# Designing a helical minibinder against type III pantothenate kinase

A tyrosine sits among leucines on a helix near the C-terminus of type III pantothenate kinase from Adlercreutzia, offering an aromatic ring and a hydroxyl group to a potential partner. This protein is our target, and the binder is an 85-residue helical miniprotein.

Target sequence: MKMNFSDPTAVGADRVAEMVGAKSTYGAPALVIDLGTSTTFELLDEAGAFRGGIIAPGMKLGAQALARGAAQLAAVELRAPKSLLGRTTAEAMQAGIVMGEVARIDGLIDMIWADCGYTTPVVLVGQHAEAIAALMTHAVTVDQTLALRGLLELYAANTRR

Starting binder: MSEEEKELIEEAREMLEEIEELVDNRGGGGSTDEVYDAFDEVFAVLEKLFEEFKDSDDPELYRKIYRIFRKFFRDMQKFAEQEEQ

The two are predicted to dock like this:
Amino acid sequence: MKMNFSDPTAVGADRVAEMVGAKSTYGAPALVIDLGTSTTFELLDEAGAFRGGIIAPGMKLGAQALARGAAQLAAVELRAPKSLLGRTTAEAMQAGIVMGEVARIDGLIDMIWADCGYTTPVVLVGQHAEAIAALMTHAVTVDQTLALRGLLELYAANTRR
Amino acid sequence: MSEEEKELIEEAREMLEEIEELVDNRGGGGSTDEVYDAFDEVFAVLEKLFEEFKDSDDPELYRKIYRIFRKFFRDMQKFAEQEEQ
């Protein structure tokens, strides 16, 4: 697959690398979810074309927003809560941030599949991917070398060698 | 992260800096083939680095390797866009 490196988005090259890696490893269609500064969803459609995506704030960004927006709130660790409903402010924030992310990802997968009319393999990458995958309803594959393999494939496809 | 992996990362970084200088000095007589040959040399280092990494569980190593791969690709993309104009 030959990709245009002139994507005008702030994360264009990273998205291309992930899509190339996903196509070469998992085929088409595929859904790639990247847990970073933003949480992004990228759909590789049945024809192997990049259909589009979703960008949401990542968990760290959400935690920072709560801390800034409510000056009395302390920073919280990003890990699974012991119970869904917190008994302290910190527990409530942790639950909202972490389980909210899990629920958002599971729900958006369903919405994406409904919109495109088919299901896909789902590949999860990025910070906390294994912990989030363990909490999700959907079965996903965590593949932390996805973007690196995509970059290697892009170079091989475009080299004069 | 092993010392060998640290050395490979630093080698790749230094080679990319040399390419930036080579590209900047092309008005003085450098060739497009020289630049692509230099990128091929960086790529060989990056392939070696990936082979050392792919079975690793070290998240700090992933972050550093990913950053150097991204820089490599951005530099090559920028050079390729220049050649198309």

Nothing here is measured: the structures are predicted, and every verdict on binding is computed from them. Each variant is built on the best design so far, the current lead, and compared with it. Mutated positions always belong to the binder.

## Tryptophan in place of Tyr36, leucine in place of Glu47, alanine in place of Phe50

These residues lie on helix 2 and have no assignable contacts, because the starting design cannot be placed reliably on the target. The variant ranks lower. Its placement is also uncertain, leaving no structural explanation, and the start remains the current lead.

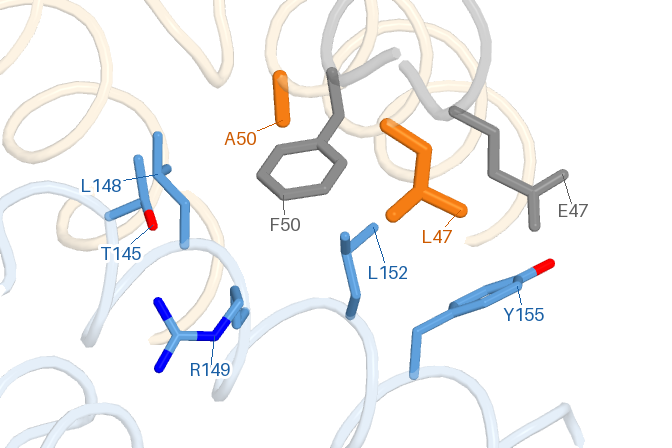
Alanine in place of Phe50 and leucine in place of Glu47 near target Leu148, Arg149 and Leu152, with old side chains gray, new ones orange and target residues blue. These views use one predicted model apiece and draw its polar contacts as dashes; the text goes by what most predictions agree on, which may be fewer bonds.

## Tryptophan in place of Tyr36, histidine in place of Phe43

Neither helix 2 residue has a known partner yet. Predicted affinity increases greatly, and this variant becomes the current lead. His43 rests against target Tyr155, while Trp36 brushes Tyr155 and Thr159. Histidine keeps a flat ring but adds polarity, which may suit a tyrosine neighbor. Since the previous variant also has Trp36, histidine is the likelier cause, though it is never tested alone.

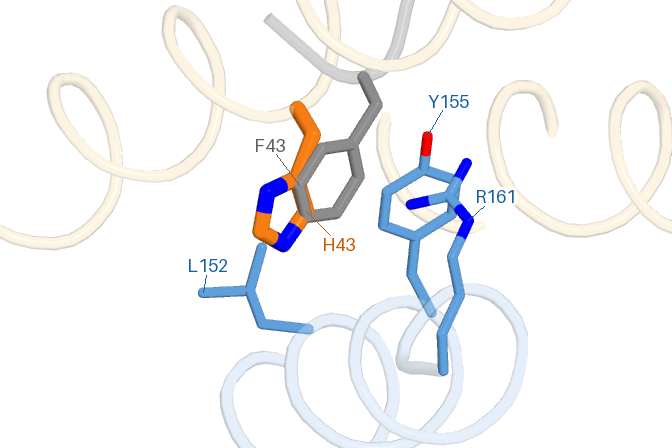
Histidine in place of Phe43, with target Leu152, Tyr155 and Arg161.

## Isoleucine in place of Leu46, glutamine in place of Glu47, lysine in place of Ile65, valine in place of Phe69

On helix 2, Leu46 grazes target Leu152 and Glu47 lies against it. On helix 3, Ile65 meets Leu148, and Phe69 covers Leu148, Leu151 and Leu152. The variant ranks far lower and has no dependable binding mode. Lysine's charge beside a leucine is a plausible culprit, but the mutations cannot be separated.

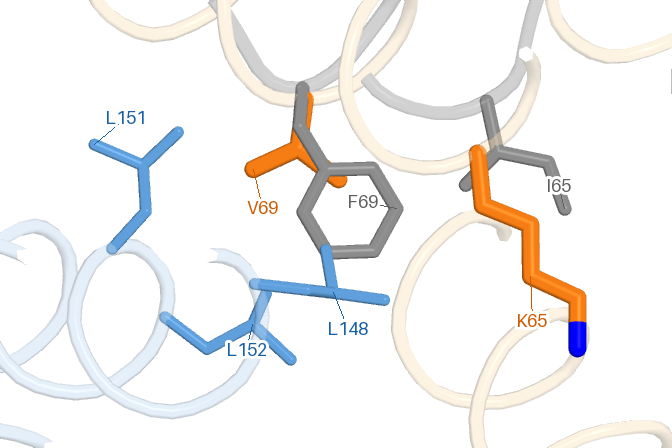
Valine in place of Phe69 and lysine in place of Ile65, with target Leu148, Leu151 and Leu152.

## Methionine in place of Tyr62, tyrosine in place of Phe72

Both are helix 3 aromatics: Tyr62 contacts target Leu148, and Phe72 contacts Tyr155. The modelled interaction gets much weaker, and the docking becomes uncertain. Either the lost ring at 62 or the cost of burying a hydroxyl at 72 could be responsible.

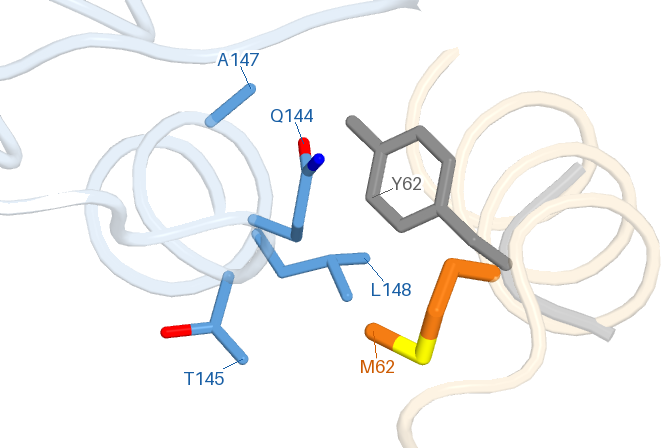
Methionine in place of Tyr62, with target Gln144, Thr145, Ala147 and Leu148.

## Isoleucine in place of Phe39, tyrosine in place of Phe50 and Phe69, glutamate in place of Arg70

Phe39 touches target Tyr155, Phe50 spans Thr145, Leu148, Arg149 and Leu152, and Phe69 covers the leucines. Arg70 forms a salt bridge with target Asp14. Together the mutations are predicted to be very harmful, and no reliable complex emerges. Glutamate probably repels Asp14, and the added hydroxyls may fit poorly against leucines.

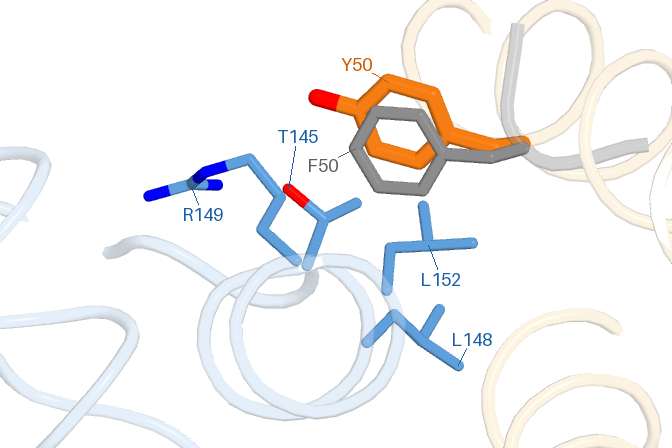
Tyrosine in place of Phe50, with target Thr145, Leu148, Arg149 and Leu152.

## Isoleucine in place of Lys54, lysine in place of Arg70

Lys54, in a loop, only skims target Thr145, while Arg70 pairs with Asp14. Predicted affinity decreases. Ile54 finds no lasting partner, and Lys70 keeps the salt bridge. Arginine's broader charged group may pair better, but the lost loop contact could also matter.

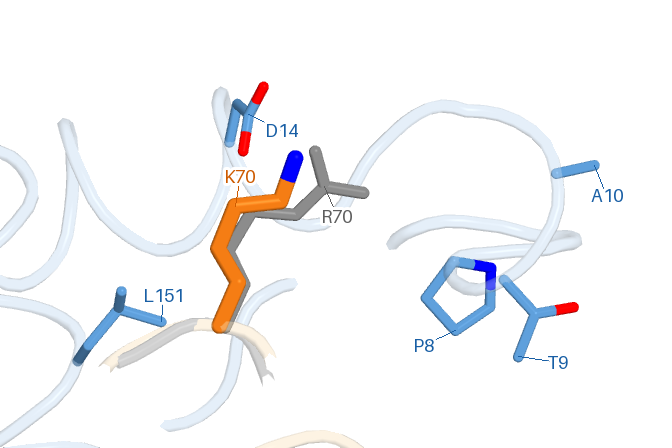
Lysine in place of Arg70, with target Asp14, Leu151 and nearby residues.

## Valine in place of Phe39, tryptophan in place of Phe53, glutamate in place of Phe73

Phe39 adjoins target Tyr155, Phe53 meets Thr145 and Leu148, and Phe73, on helix 3, lies over Leu151 and Leu154. This set is expected to reduce affinity sharply. The binder loses its defined position, perhaps because glutamate brings a charge onto nonpolar surface.

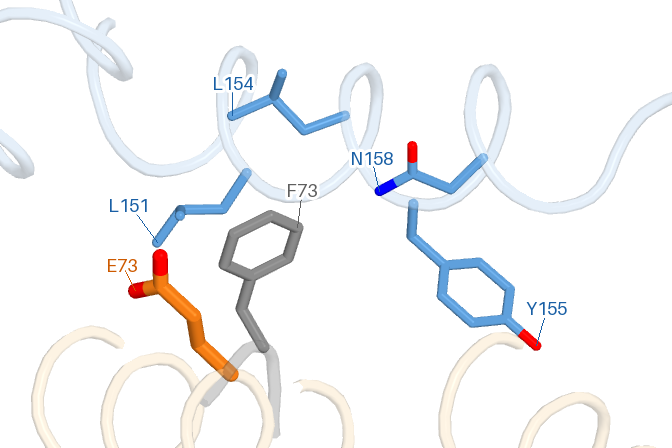
Glutamate in place of Phe73, laid onto the earlier design's pose, with target Leu151, Leu154, Tyr155 and Asn158.

## Phenylalanine in place of Asp40, tyrosine in place of Phe53, histidine in place of Tyr62

Asp40, on helix 2, hydrogen-bonds to target Tyr155, while Phe53 and Tyr62 both reach Leu148. The result ranks far below the current lead and cannot be docked with confidence. Phenylalanine cannot reproduce aspartate's hydrogen bonding, which may account for part of the loss.

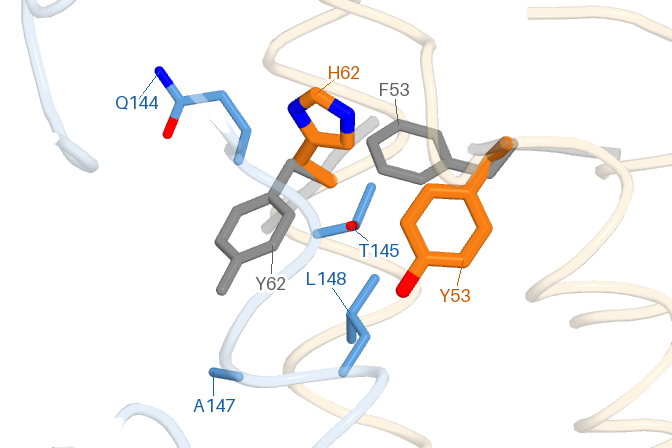
Histidine in place of Tyr62 and tyrosine in place of Phe53, laid onto the earlier design's pose, with target Gln144, Thr145, Ala147 and Leu148.

## Tyrosine in place of Asp40, methionine in place of Phe53 and Phe69, asparagine in place of Tyr62

Asp40 supplies hydrogen bonding to target Tyr155, and the aromatic residues all border Leu148. Predicted affinity drops steeply, again without a settled pose. A bulky ring may be unable to stand in for aspartate, although losing so much aromatic surface could be enough by itself.

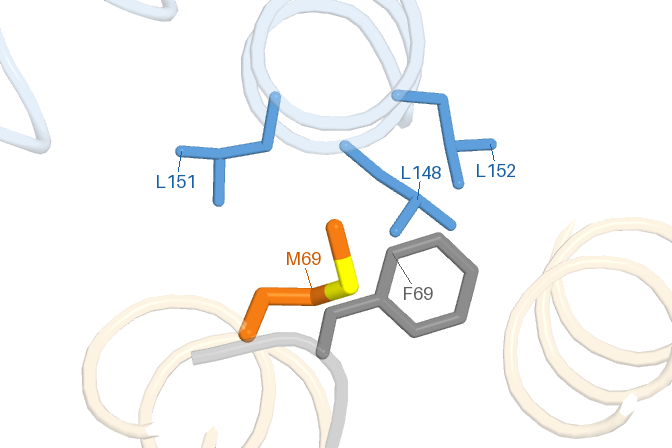
Methionine in place of Phe69, with target Leu148, Leu151 and Leu152.

## Phenylalanine in place of Ile65 and Arg70, leucine in place of Phe69, tryptophan in place of Phe72

Along helix 3, Ile65 and Phe69 meet the target's leucines, Arg70 pairs with Asp14, and Phe72 touches Tyr155. The modelled interaction becomes far weaker, with no trustworthy placement. Phe70 cannot form a salt bridge, and the larger rings at 65 and 72 may crowd the interface.

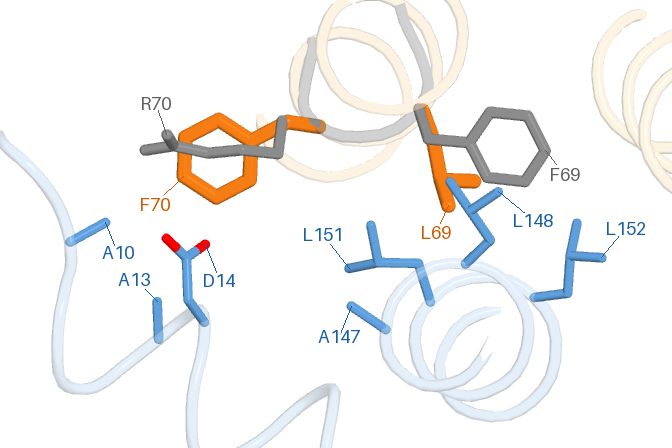
Leucine in place of Phe69 and phenylalanine in place of Arg70, laid onto the earlier design's pose, with target Asp14, Leu148, Leu151 and Leu152.

## Phenylalanine in place of Met76, leucine in place of Gln77

Late in helix 3, Met76 contacts target Tyr155, and Gln77 has no regular partner. The pair is predicted to be helpful and joins the current lead. Phe76 reaches Tyr155, Asn158 and Thr159, while Leu77 meets target Met3 and Phe5. Elsewhere, Trp36 gains Arg160, His43 gains Leu152 and Phe73 gains Met3. A wider nonpolar footprint probably explains the improvement.

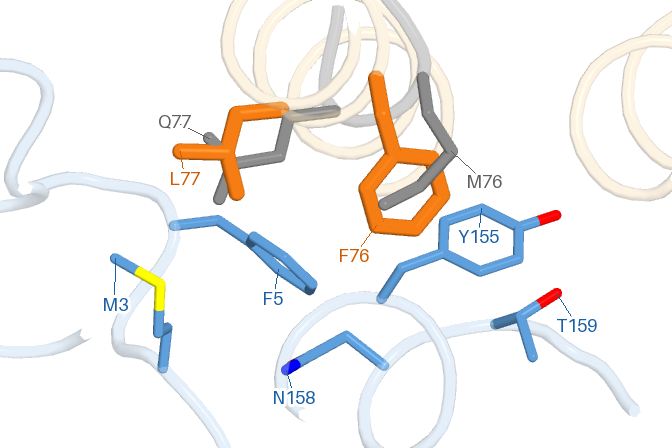
Phenylalanine in place of Met76 and leucine in place of Gln77, with target Met3, Phe5, Tyr155, Asn158 and Thr159.

## Glutamate in place of Tyr66 and Leu77, tyrosine in place of Phe72

Tyr66, on helix 3, hydrogen-bonds to target Asp14 and lies against Ala147, Leu148 and Leu151. Phe72 meets Tyr155, and Leu77 meets Met3 and Phe5. The variant ranks much lower, and its position is unresolved. Glu66 likely clashes with Asp14's charge, and both glutamates give up nonpolar contact.

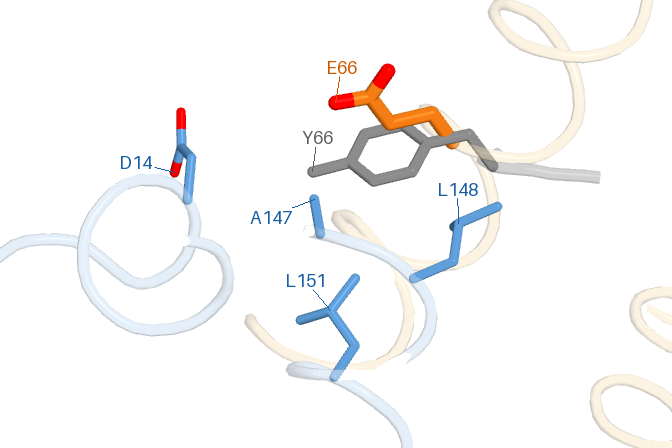
Glutamate in place of Tyr66, with target Asp14, Ala147, Leu148 and Leu151.

## Leucine in place of Arg13 and Phe39, arginine in place of Lys71

Only Phe39 contacts the target, at Tyr155; Arg13 on helix 1 and Lys71 on helix 3 have no steady partners. Predicted affinity increases, making this the current lead. Leu39 retains Tyr155, and Leu13 and Arg71 stay uninvolved. Trp36 settles onto Tyr155 and Asp40 gains a hydrogen bond to Thr159, although some other contacts disappear. The smaller leucine may give its neighbors room, but its effect is not isolated.

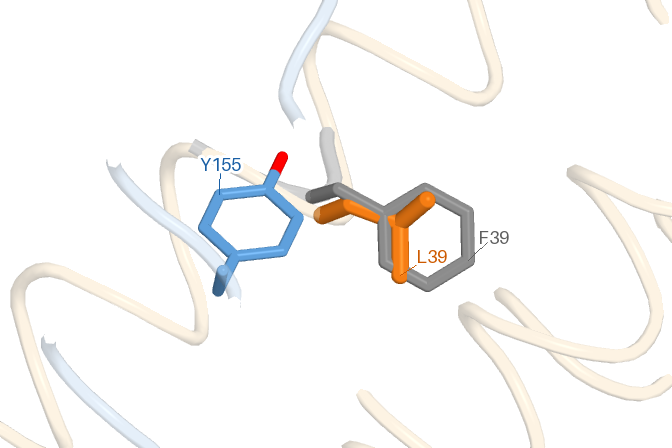
Leucine in place of Phe39, with target Tyr155.

## Aspartate in place of Glu51, valine in place of Phe53, leucine in place of Pro59, isoleucine in place of Tyr62

Phe53 and Tyr62 contact target Leu148, whereas Glu51 on helix 2 and Pro59 on helix 3 make no steady contact. The modelled interaction gets stronger, and all these mutations are carried forward. Leu59 and Ile62 lie against target Gln144, and Arg70 gains Leu151. Val53 only brushes Thr145 and Leu148, and Asp51 stays free. Rings at 53 and 62 thus appear dispensable in this combination, perhaps because the new Gln144 contacts compensate.

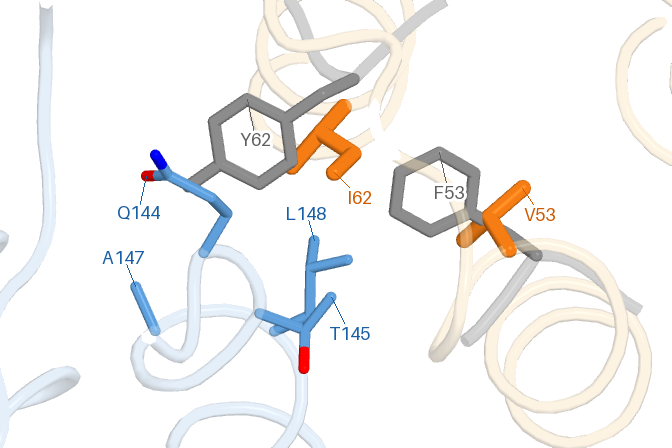
Isoleucine in place of Tyr62 and valine in place of Phe53, with target Gln144, Thr145, Ala147 and Leu148.

## Phenylalanine in place of Trp36, isoleucine in place of Phe50, lysine in place of Arg70, tyrosine in place of Phe72

Trp36 touches target Tyr155, Thr159 and Arg160, and Phe50 spans Thr145 to Leu152. Arg70 engages Asp14 and Leu151, and Phe72 meets Tyr155. These mutations are expected to reduce affinity greatly. Phe36 loses steady contact, and Ile50 keeps only Leu152. Lys70 retains its partners and Tyr72 adds a hydrogen bond to Tyr155, but Leu39 and Asp40 lose their hold on that residue. The new bond apparently cannot repay the wider losses.

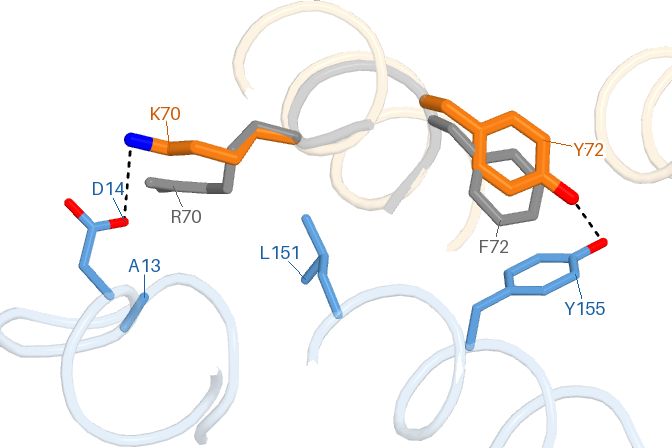
Lysine in place of Arg70 and tyrosine in place of Phe72, with target Ala13, Asp14, Leu151 and Tyr155.

## Valine in place of Phe69, arginine in place of Lys78

Phe69 covers target Leu148, Leu151 and Leu152, while Lys78, further along helix 3, has no stable contact. The pair is predicted to be harmless but no real gain, so the current lead stands. Val69 reaches the same leucines, Arg78 stays free, Leu46 closes onto Leu152, and Glu47 forms a salt bridge with target Arg149. Valine seems adequate here, suggesting that other mutations drove the loss when it appeared earlier, although the background differs.

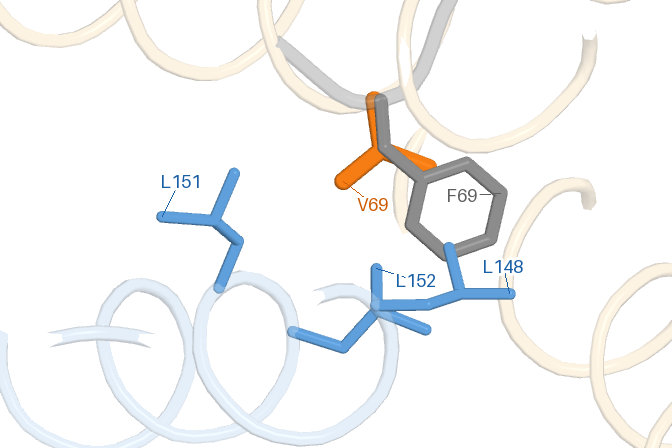
Valine in place of Phe69, with target Leu148, Leu151 and Leu152.

## The overall best design

The best design is the variant that introduces Asp51, Val53, Leu59 and Ile62, and it inherits Leu13, Trp36, Leu39, His43, Arg71, Phe76 and Leu77. It ranks far higher than the start, with a confidently predicted interface.

Final binder: MSEEEKELIEEALEMLEEIEELVDNRGGGGSTDEVWDALDEVHAVLEKLFDEVKDSDDLELIRKIYRIFRRFFRDFLKFAEQEEQ

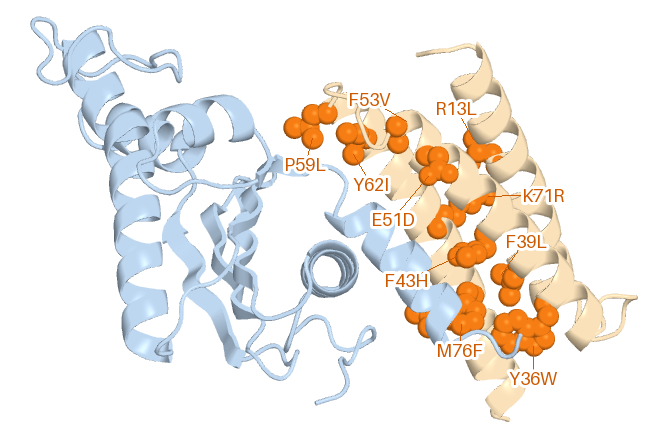
The final complex, with the target pale blue, the binder pale orange and side chains that differ from the start as orange spheres.

## What this target wants from a binder

The predictions favor surrounding target Tyr155 with the binder's Trp36, Leu39, Phe72, Phe73 and Phe76. Asp40 supplies hydrogen bonding there, and His43 both touches the tyrosine and hydrogen-bonds to the backbone of target Leu152.

For target Leu148, Leu151, Leu152 and Leu154, they favor nonpolar cover from Phe50, Ile65, Phe73 and either phenylalanine or valine at 69. Target Asp14 is well matched by Tyr66 as a hydrogen-bond donor and Arg70 as a positive partner. At the edge, aliphatic residues at 59 and 62 suit target Gln144, and Arg63 hydrogen-bonds to Gln127.

The predictions discourage charges against the leucines, acids facing Asp14, rings at 40, smaller residues at 50, lysine at 70 and tyrosine at 72. Each appears only alongside other mutations, so these cautions remain inferences.